A binder at this site on the head-to-tail stopper of Caudoviricetes phages faced a problem of mixed chemistry. Aromatic and aliphatic side chains, spread over a helix and nearby strands, lay among charged and polar groups that are costly to take out of water without a partner. Every structure and binding outcome here was predicted by computer, and none was measured.

The target sequence: MGASDFELRINRKLTDWFISRDPSEITLQTRIKQNRPGGSHRWMAGPSRLPQSFKIIYPGGDGIVITAEGKTRRFDFIIVGSYDADLAIDDFWVEGDQKYVIEYLFPYNGYEVKGGGVTHGSEPNHG

The starting binder, a helical miniprotein of 65 residues: MSEEVKERFSKAVREVLVKETGTRLQIFFKAYEKLRDELRAAGEEELLREVLAYDGEGFWEDILQ

Modelled complex:
């Protein structure tokens, strides 16, 4: 696979360069859904992943991004990792009083792991 | 390639990436065009000259070195 293998390698290198130009070192926590009596559920922290470097992008404006399916979704941030980054839906991290939760993963393309998510900030009644 | 051009290019990549789909190469090409056009419009002749010394593909080949 000559040209396609070469193109894949280049895309991986460009992704790594892009991340390196202002990366965020993030220790993601997994999230485990715990079902409760009565049909409700709660989310609990699961095991942490190893620290990883990501590029975090804030779309700005109304935060709308087009998914691979062509739908518009509202995200507070986009997260980009290298081709072998360890990232999953429901992973989260906390920075200051902001909690970042991954809600969507773009289909894997062989050269990056990319997702979108939302933030939860502190509110006055949460203290 | 100067650090200032690399930083400006990285910013252009961010801006294109949130609005466009495509391979990283496709995104980088659009970001190169965006950077070139912005420098030209702003009259930033020194940085523009540095960017124009490349033919697009040569631009990120230098970055990857």
């Amino acid at each position: 696979m000559g040209a396609s293998d070469f193109e894949l390698r280049i895309n991986r290198k460009l992704t790594d360069w892009f991340i390196s130009r202002d990366p965020s070192e993030i220790t993601l926590q997994t999230r485990i859904k715990q079902n409760r009596p009565g049909g409700s559920h709660r989310w609990m922290a699961g095991p942490s992943r190893l620290p990883q470097s990501f590029k975090i992008i804030y779309p700005g404006g109304d935060g709308i991004v087009i998914t691979a399916e062509g739908k518009t979704r509202r995200f507070d941030f986009i997260i980009v990792g290298s081709y072998d980054a360890d990232l999953a839906i429901d992973d989260f991290w906390v920075e200051g009083d902001q909690k970042y939760v991954i809600e969507y993963l773009f289909p894997y393309n062989g050269y990056e792991v990319k997702g979108g998510g939302v933030t939860h900030g502190s509110e006055p009644n949460h203290g | 390639m100067s650090e200032e051009v690399k930083e400006r290019f990285s910013k252009a990549v961010r801006e294109v990436l949130v609005k466009e789909t495509g391979t990283r190469l496709q995104i980088f090409f659009k970001a190169y065009e965006k950077l070139r056009d912005e420098l030209r419009a702003a009259g930033e002749e020194e940085l523009l000259r540095e960017v124009l010394a490349y033919d697009g593909e040569g631009f990120w080949e230098d970055i990857l070195q």

Each design was built on the parent sequence, meaning the best one so far, and compared with it.

The first design, p.Leu17Gln+p.Arg24His, underperformed in silico. In binder helix 1, Leu17 had rested against target Phe18 and Ile57, whereas glutamine hydrogen-bonded to target Glu112 and Lys114. In helix 2, His24 stayed against target Asn11 and Tyr111 but lacked arginine's contacts with Leu14, Thr15 and Glu112. Lost nonpolar contact at either position could have been responsible, and neither swap was kept.

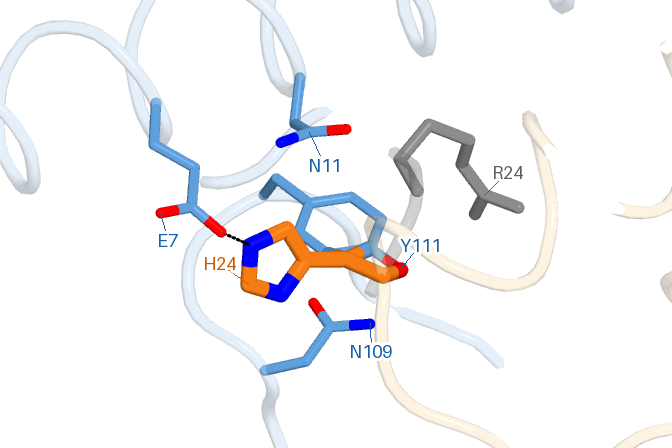
The p.Arg24His swap near target Asn11 and Tyr111, with the old binder laid onto the new pose (old side chain gray, new orange, target residues blue). In every panel, a dashed line is a polar contact in that particular model; the discussion ignores those that don't recur across predictions.

With p.Arg14Glu+p.Leu25Val, computed binding went up. Binder Arg14, in helix 1, had leaned on target Phe18; glutamate also reached Ile57 and formed a salt bridge with Lys55. In helix 2, the smaller Val25 gave up side-chain contact with target Ile10 and Asn11 but kept Leu14 and a backbone hydrogen bond to Asn11. Removing a long, positive side chain near a lysine may have helped, although neither swap was tested alone. Both entered the parent sequence.

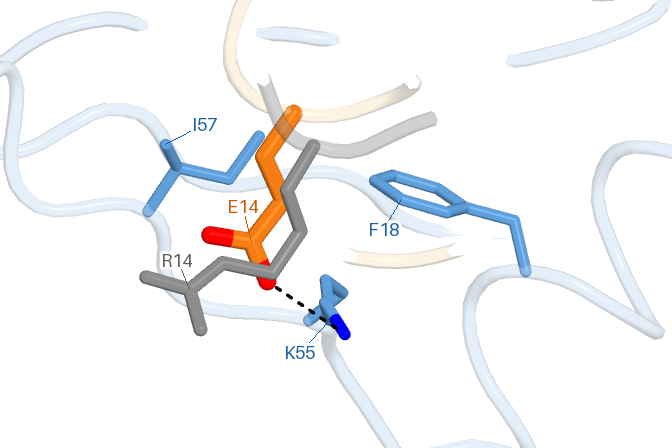
The p.Arg14Glu swap beside target Phe18, Lys55 and Ile57.

The swap p.Trp60Ala left the prediction about level and was not adopted. Tryptophan in binder helix 4 had lain against target Leu14, which alanine hardly reached. The large ring was apparently dispensable, perhaps because other binder residues also covered that leucine.

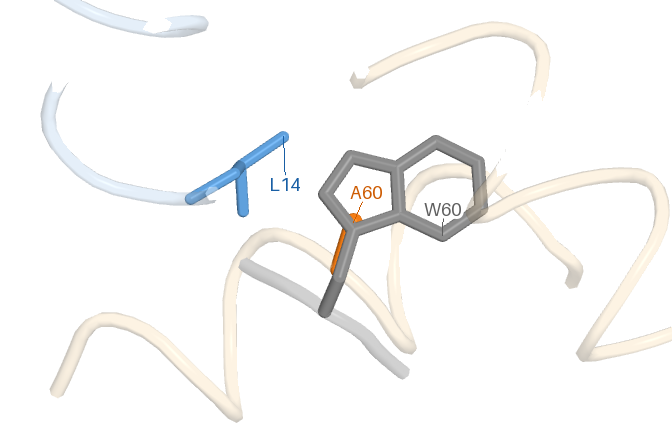
The p.Trp60Ala swap next to target Leu14.

The design p.Val18Ala+p.Lys19Ile came out behind in the prediction. Binder Val18 had only grazed the target's strands, and alanine settled against target Pro59. Binder Lys19 had made a salt bridge with target Asp62 and a hydrogen bond to the Ile64 backbone, whereas isoleucine found no lasting partner. Losing those polar links was a plausible cost, though inseparable from the other swap.

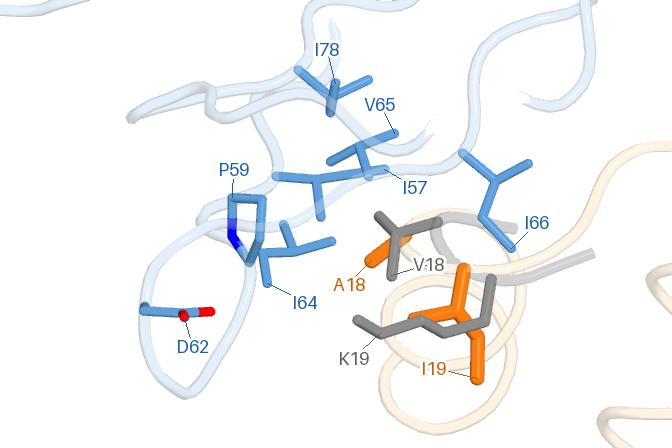
The p.Val18Ala+p.Lys19Ile swaps among target Ile57, Pro59, Asp62 and Ile64.

Computed binding fell sharply with p.Ser10Tyr. The serine in binder helix 1 had touched target Arg21 and hydrogen-bonded to Lys55. Tyrosine kept both and spread onto target Trp17, Phe18 and Asp22, but binder Lys6 lost target Trp17 and Arg21, and binder Val25 shifted from target Leu14 to Asn11. The ring probably needed more room than existed, so its extra contacts came at its neighbours' expense.

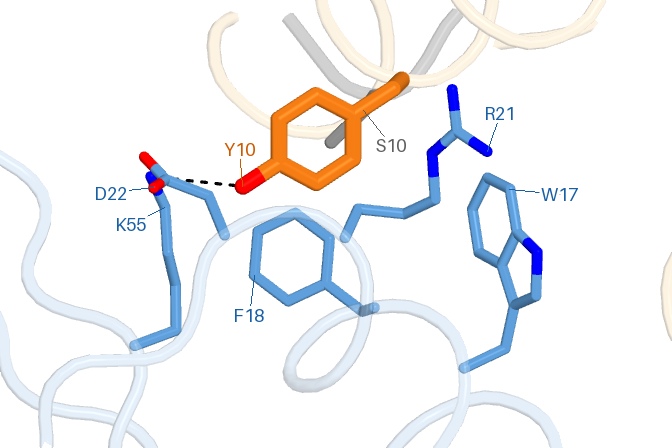
The p.Ser10Tyr swap with target Trp17, Phe18, Arg21, Asp22 and Lys55.

The swap p.Arg24Met was predicted to improve binding and joined the parent sequence. Methionine surrendered arginine's salt bridge to target Glu112 and replaced the hydrogen bond to Thr15 with simple contact. It still lay against target Asn11, Leu14 and Tyr111, with the backbone hydrogen bonds intact. This spot seemed to suit a long, neutral chain, perhaps because arginine's polar bonds did not repay the cost of stripping water from its charge.

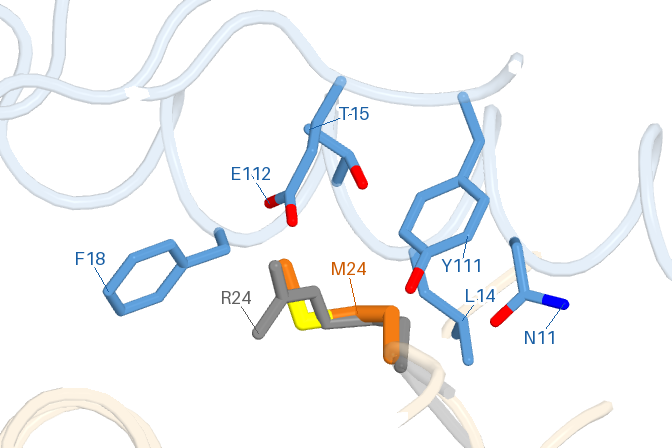
The p.Arg24Met swap amid target Asn11, Leu14, Thr15, Tyr111 and Glu112.

Next, p.Glu14Trp underperformed by a wide margin in silico. Tryptophan still met target Phe18 and Ile57 but lost Lys55. Farther away, binder Lys6 parted from target Trp17, and binder Leu64 from target Ile10. Either the missing salt bridge or the added bulk could have explained this result.

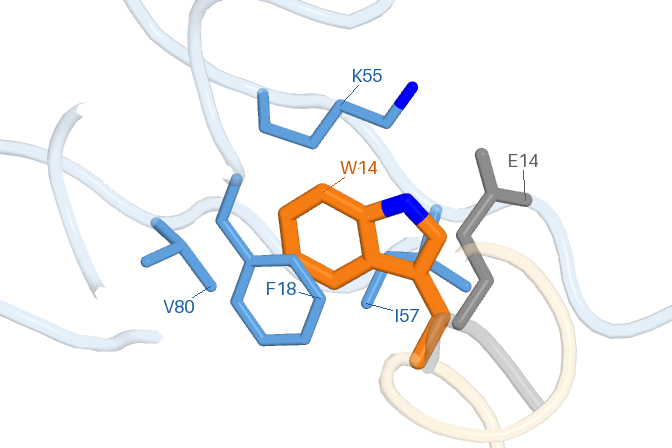
The p.Glu14Trp swap facing target Phe18, Lys55, Ile57 and Val80.

Predicted binding held steady with p.Thr21Asn, and the parent sequence stood. In the loop after binder helix 1, threonine had merely brushed target Thr67, while asparagine hydrogen-bonded to that residue's backbone. Such a bond may do little more than replace one with water.

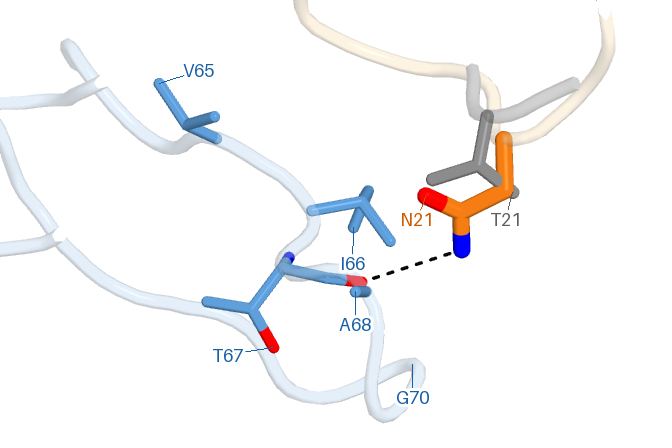
The p.Thr21Asn swap near target Ile66, Thr67 and Ala68.

The pair p.Glu14Pro+p.Lys19Met was predicted to impair binding. Binder Pro14 retained target Phe18 and Ile57 without the salt bridge to Lys55, and binder Met19 traded a salt bridge with target Asp62 for faint contact with Ile64 and Ile66. Proline also lacks the amide hydrogen that a helix uses, so strain and lost charge pairing were both possible causes.

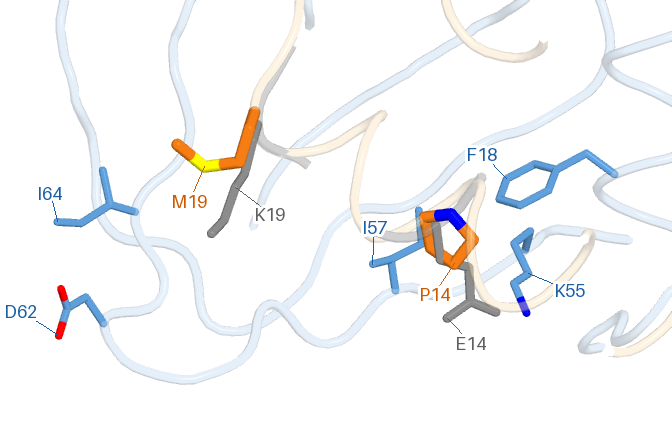
The p.Glu14Pro+p.Lys19Met swaps with target Phe18, Lys55, Ile57, Asp62 and Ile64.

The design p.Glu14Ala roughly tied with the parent sequence in silico and did not replace it. Alanine touched target Phe18 and Ile57 and, like tryptophan, lost Lys55. The comparison suggested that the salt bridge was worth little and that tryptophan's penalty had come from its size.

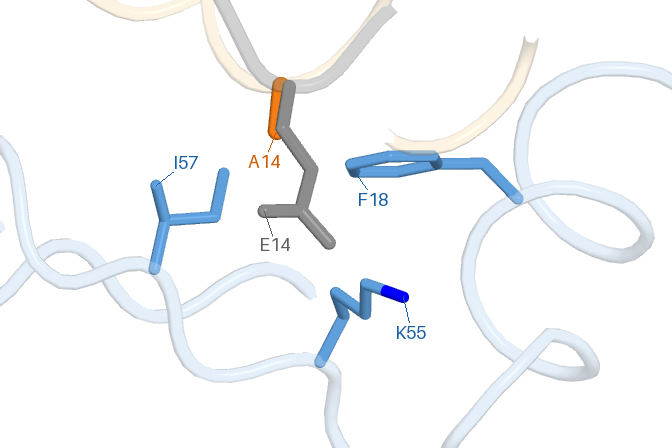
The p.Glu14Ala swap beside target Phe18, Lys55 and Ile57.

With p.Glu14Tyr+p.Ile63Leu, computed binding went down. Binder Tyr14 stayed on target Phe18 and Ile57 and exchanged the Lys55 salt bridge for a hydrogen bond to the Tyr58 backbone. In helix 4, Leu63 met target Trp17 as isoleucine had. Crowding at position 14 would again fit, although the leucine could not be ruled out.

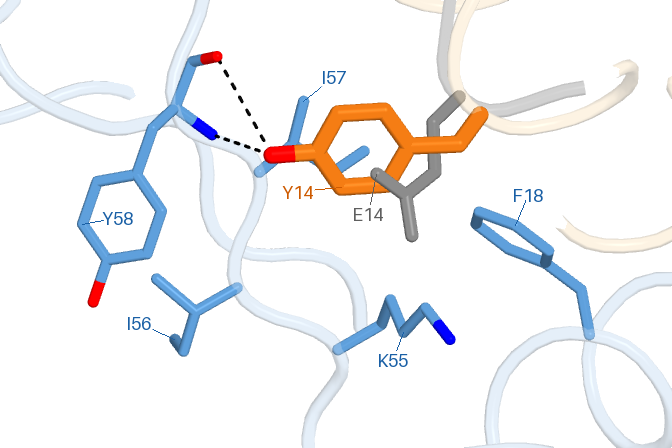
The p.Glu14Tyr swap near target Phe18, Lys55, Ile57 and Tyr58.

The swap p.Trp60Tyr made no clear difference to predicted binding and was set aside. Tyrosine took over the contact with target Leu14, consistent with a tolerant binder position.

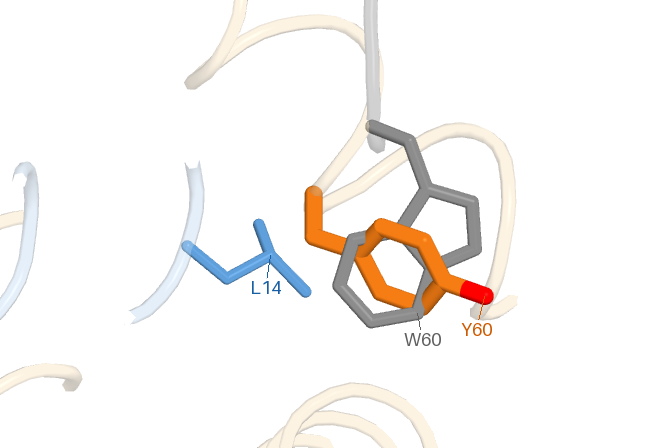
The p.Trp60Tyr swap against target Leu14.

The design p.Glu7Asp+p.Trp60Ile came out ahead in the prediction and became the parent sequence. In binder helix 1, the shorter Asp7 preserved the salt bridge to target Arg21, while binder Ile60 maintained contact with target Leu14. Binder Ser10 also regained a hydrogen bond to target Lys55. The binder may have seated more snugly, but the contacts did not reveal which swap mattered.

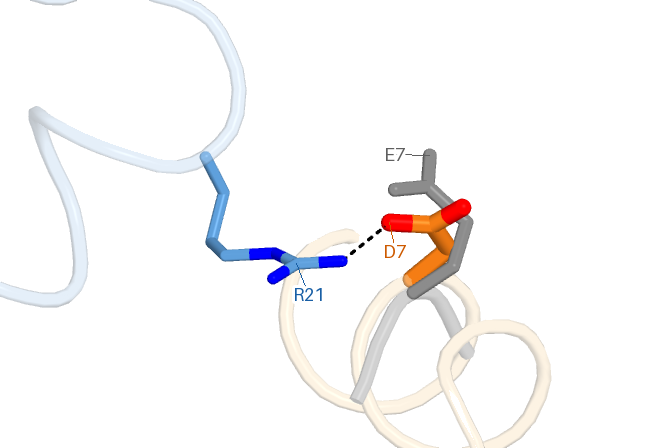
The p.Glu7Asp swap opposite target Arg21.

The combination p.Ile60Leu+p.Leu64Phe underperformed in silico. Binder Leu60 no longer held target Leu14, while Phe64, also in helix 4, touched target Ile10, Lys13 and Leu14 as leucine had. Since alanine had been tolerated at position 60, the lost contact was a weak explanation, and the cause remained unclear.

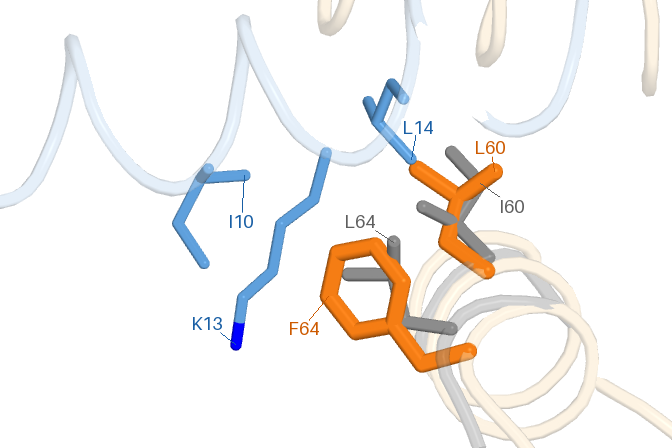
The p.Ile60Leu+p.Leu64Phe swaps alongside target Ile10, Lys13 and Leu14.

Computed binding scarcely moved with p.Val25Tyr, which was not kept. Tyrosine preserved the backbone hydrogen bond to target Asn11 and the contact with Leu14, though binder Leu17 lost target Val80. A role played partly through the backbone might explain this indifference to size.

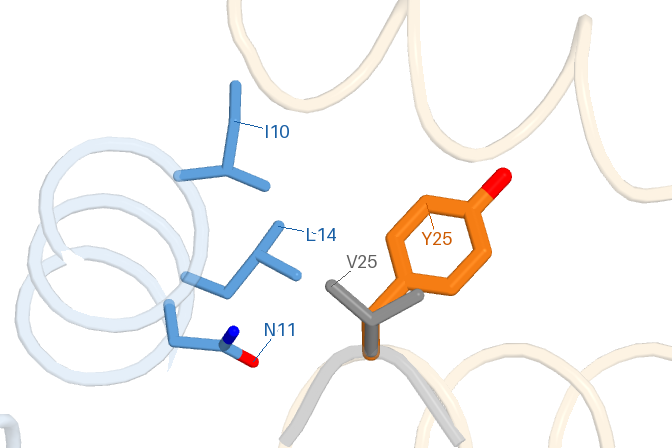
The p.Val25Tyr swap near target Ile10, Asn11 and Leu14.

The design p.Asp7Asn+p.Thr21Asn drew about level in the prediction, leaving the parent sequence in place. Binder Asn7 hydrogen-bonded to target Arg21 instead of forming a salt bridge, and binder Asn21 again reached the target Thr67 backbone. As the loop swap had been neutral alone, a charge at position 7 was probably optional.

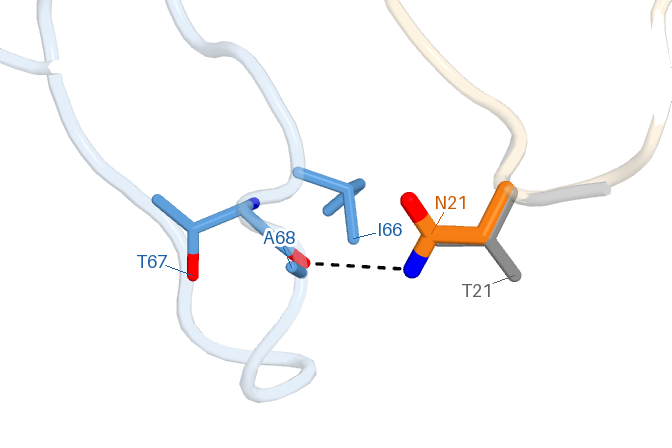
The p.Thr21Asn swap beside target Ile66, Thr67 and Ala68.

With p.Leu64Val, predicted binding was essentially unchanged, and leucine stayed. Valine reached target Lys13 and Leu14 but fell short of Ile10, a contact that apparently contributed little.

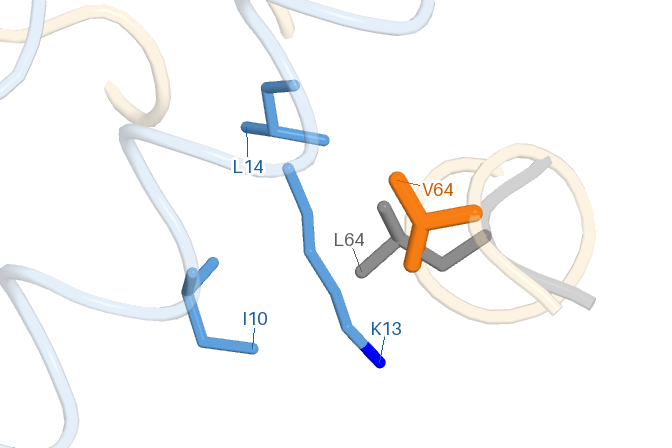
The p.Leu64Val swap with target Ile10, Lys13 and Leu14.

The pair p.Val13Ile+p.Leu64Tyr performed much like the parent sequence in silico and was not taken up. Ile13, in binder helix 1, remained on target Phe18, and binder Tyr64 on target Ile10, Lys13 and Leu14, while binder Ser10 lost target Trp17. Tolerance of tyrosine here argued against blaming ring size alone for the earlier phenylalanine result.

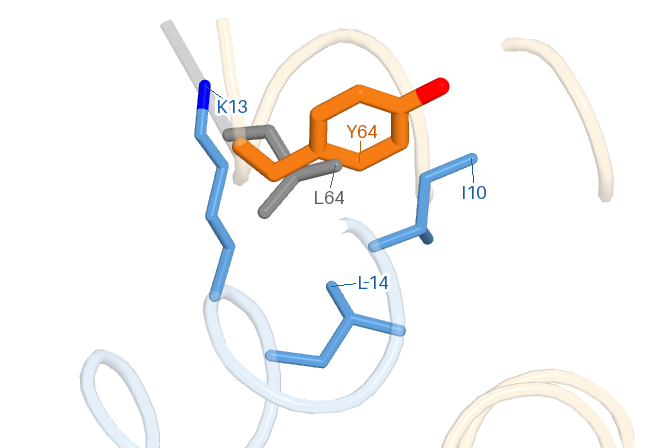
The p.Leu64Tyr swap facing target Ile10, Lys13 and Leu14.

The best design overall carried p.Glu7Asp+p.Arg14Glu+p.Arg24Met+p.Leu25Val+p.Trp60Ile. It far outperformed the starting binder in silico, and its interface was predicted with confidence.

Its sequence: MSEEVKDRFSKAVEEVLVKETGTMVQIFFKAYEKLRDELRAAGEEELLREVLAYDGEGFIEDILQ

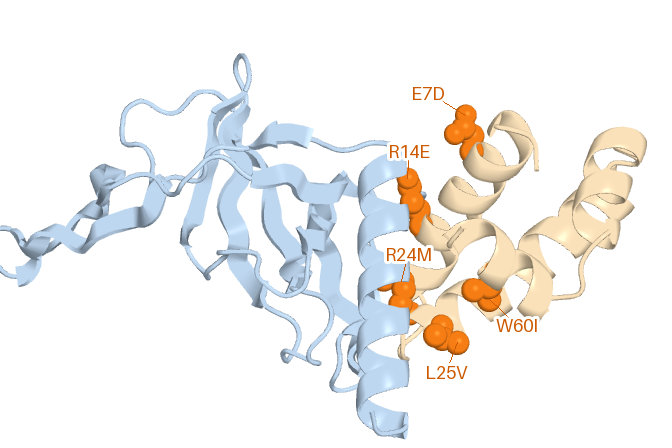
The whole complex, with the target pale blue, the binder pale orange and the side chains that differ from the start as orange spheres.

The predictions favored nonpolar cover for the target's hydrophobic surface. Binder Val13 and Leu17 lay on target Phe18, binder Phe9 and Ile63 on target Trp17, and binder Phe28 on both rings and target Leu14, although none was tested alone. The clearest single predicted gain came from methionine at binder position 24, against target Asn11, Leu14, Thr15 and Tyr111. Around this core, the favored designs had a small serine at binder position 10, glutamate or alanine at 14, a short polar partner for target Arg21 at 7, and lysine at 19 near target Asp62 and the Ile64 backbone. Binder positions 25, 60 and 64 accepted several sizes of uncharged side chain. The predictions argued most strongly against large rings at 10 and 14 and, on the weaker evidence of paired swaps, against proline at 14, glutamine at 17, histidine at 24, a nonpolar residue at 19, and leucine at 60 combined with phenylalanine at 64.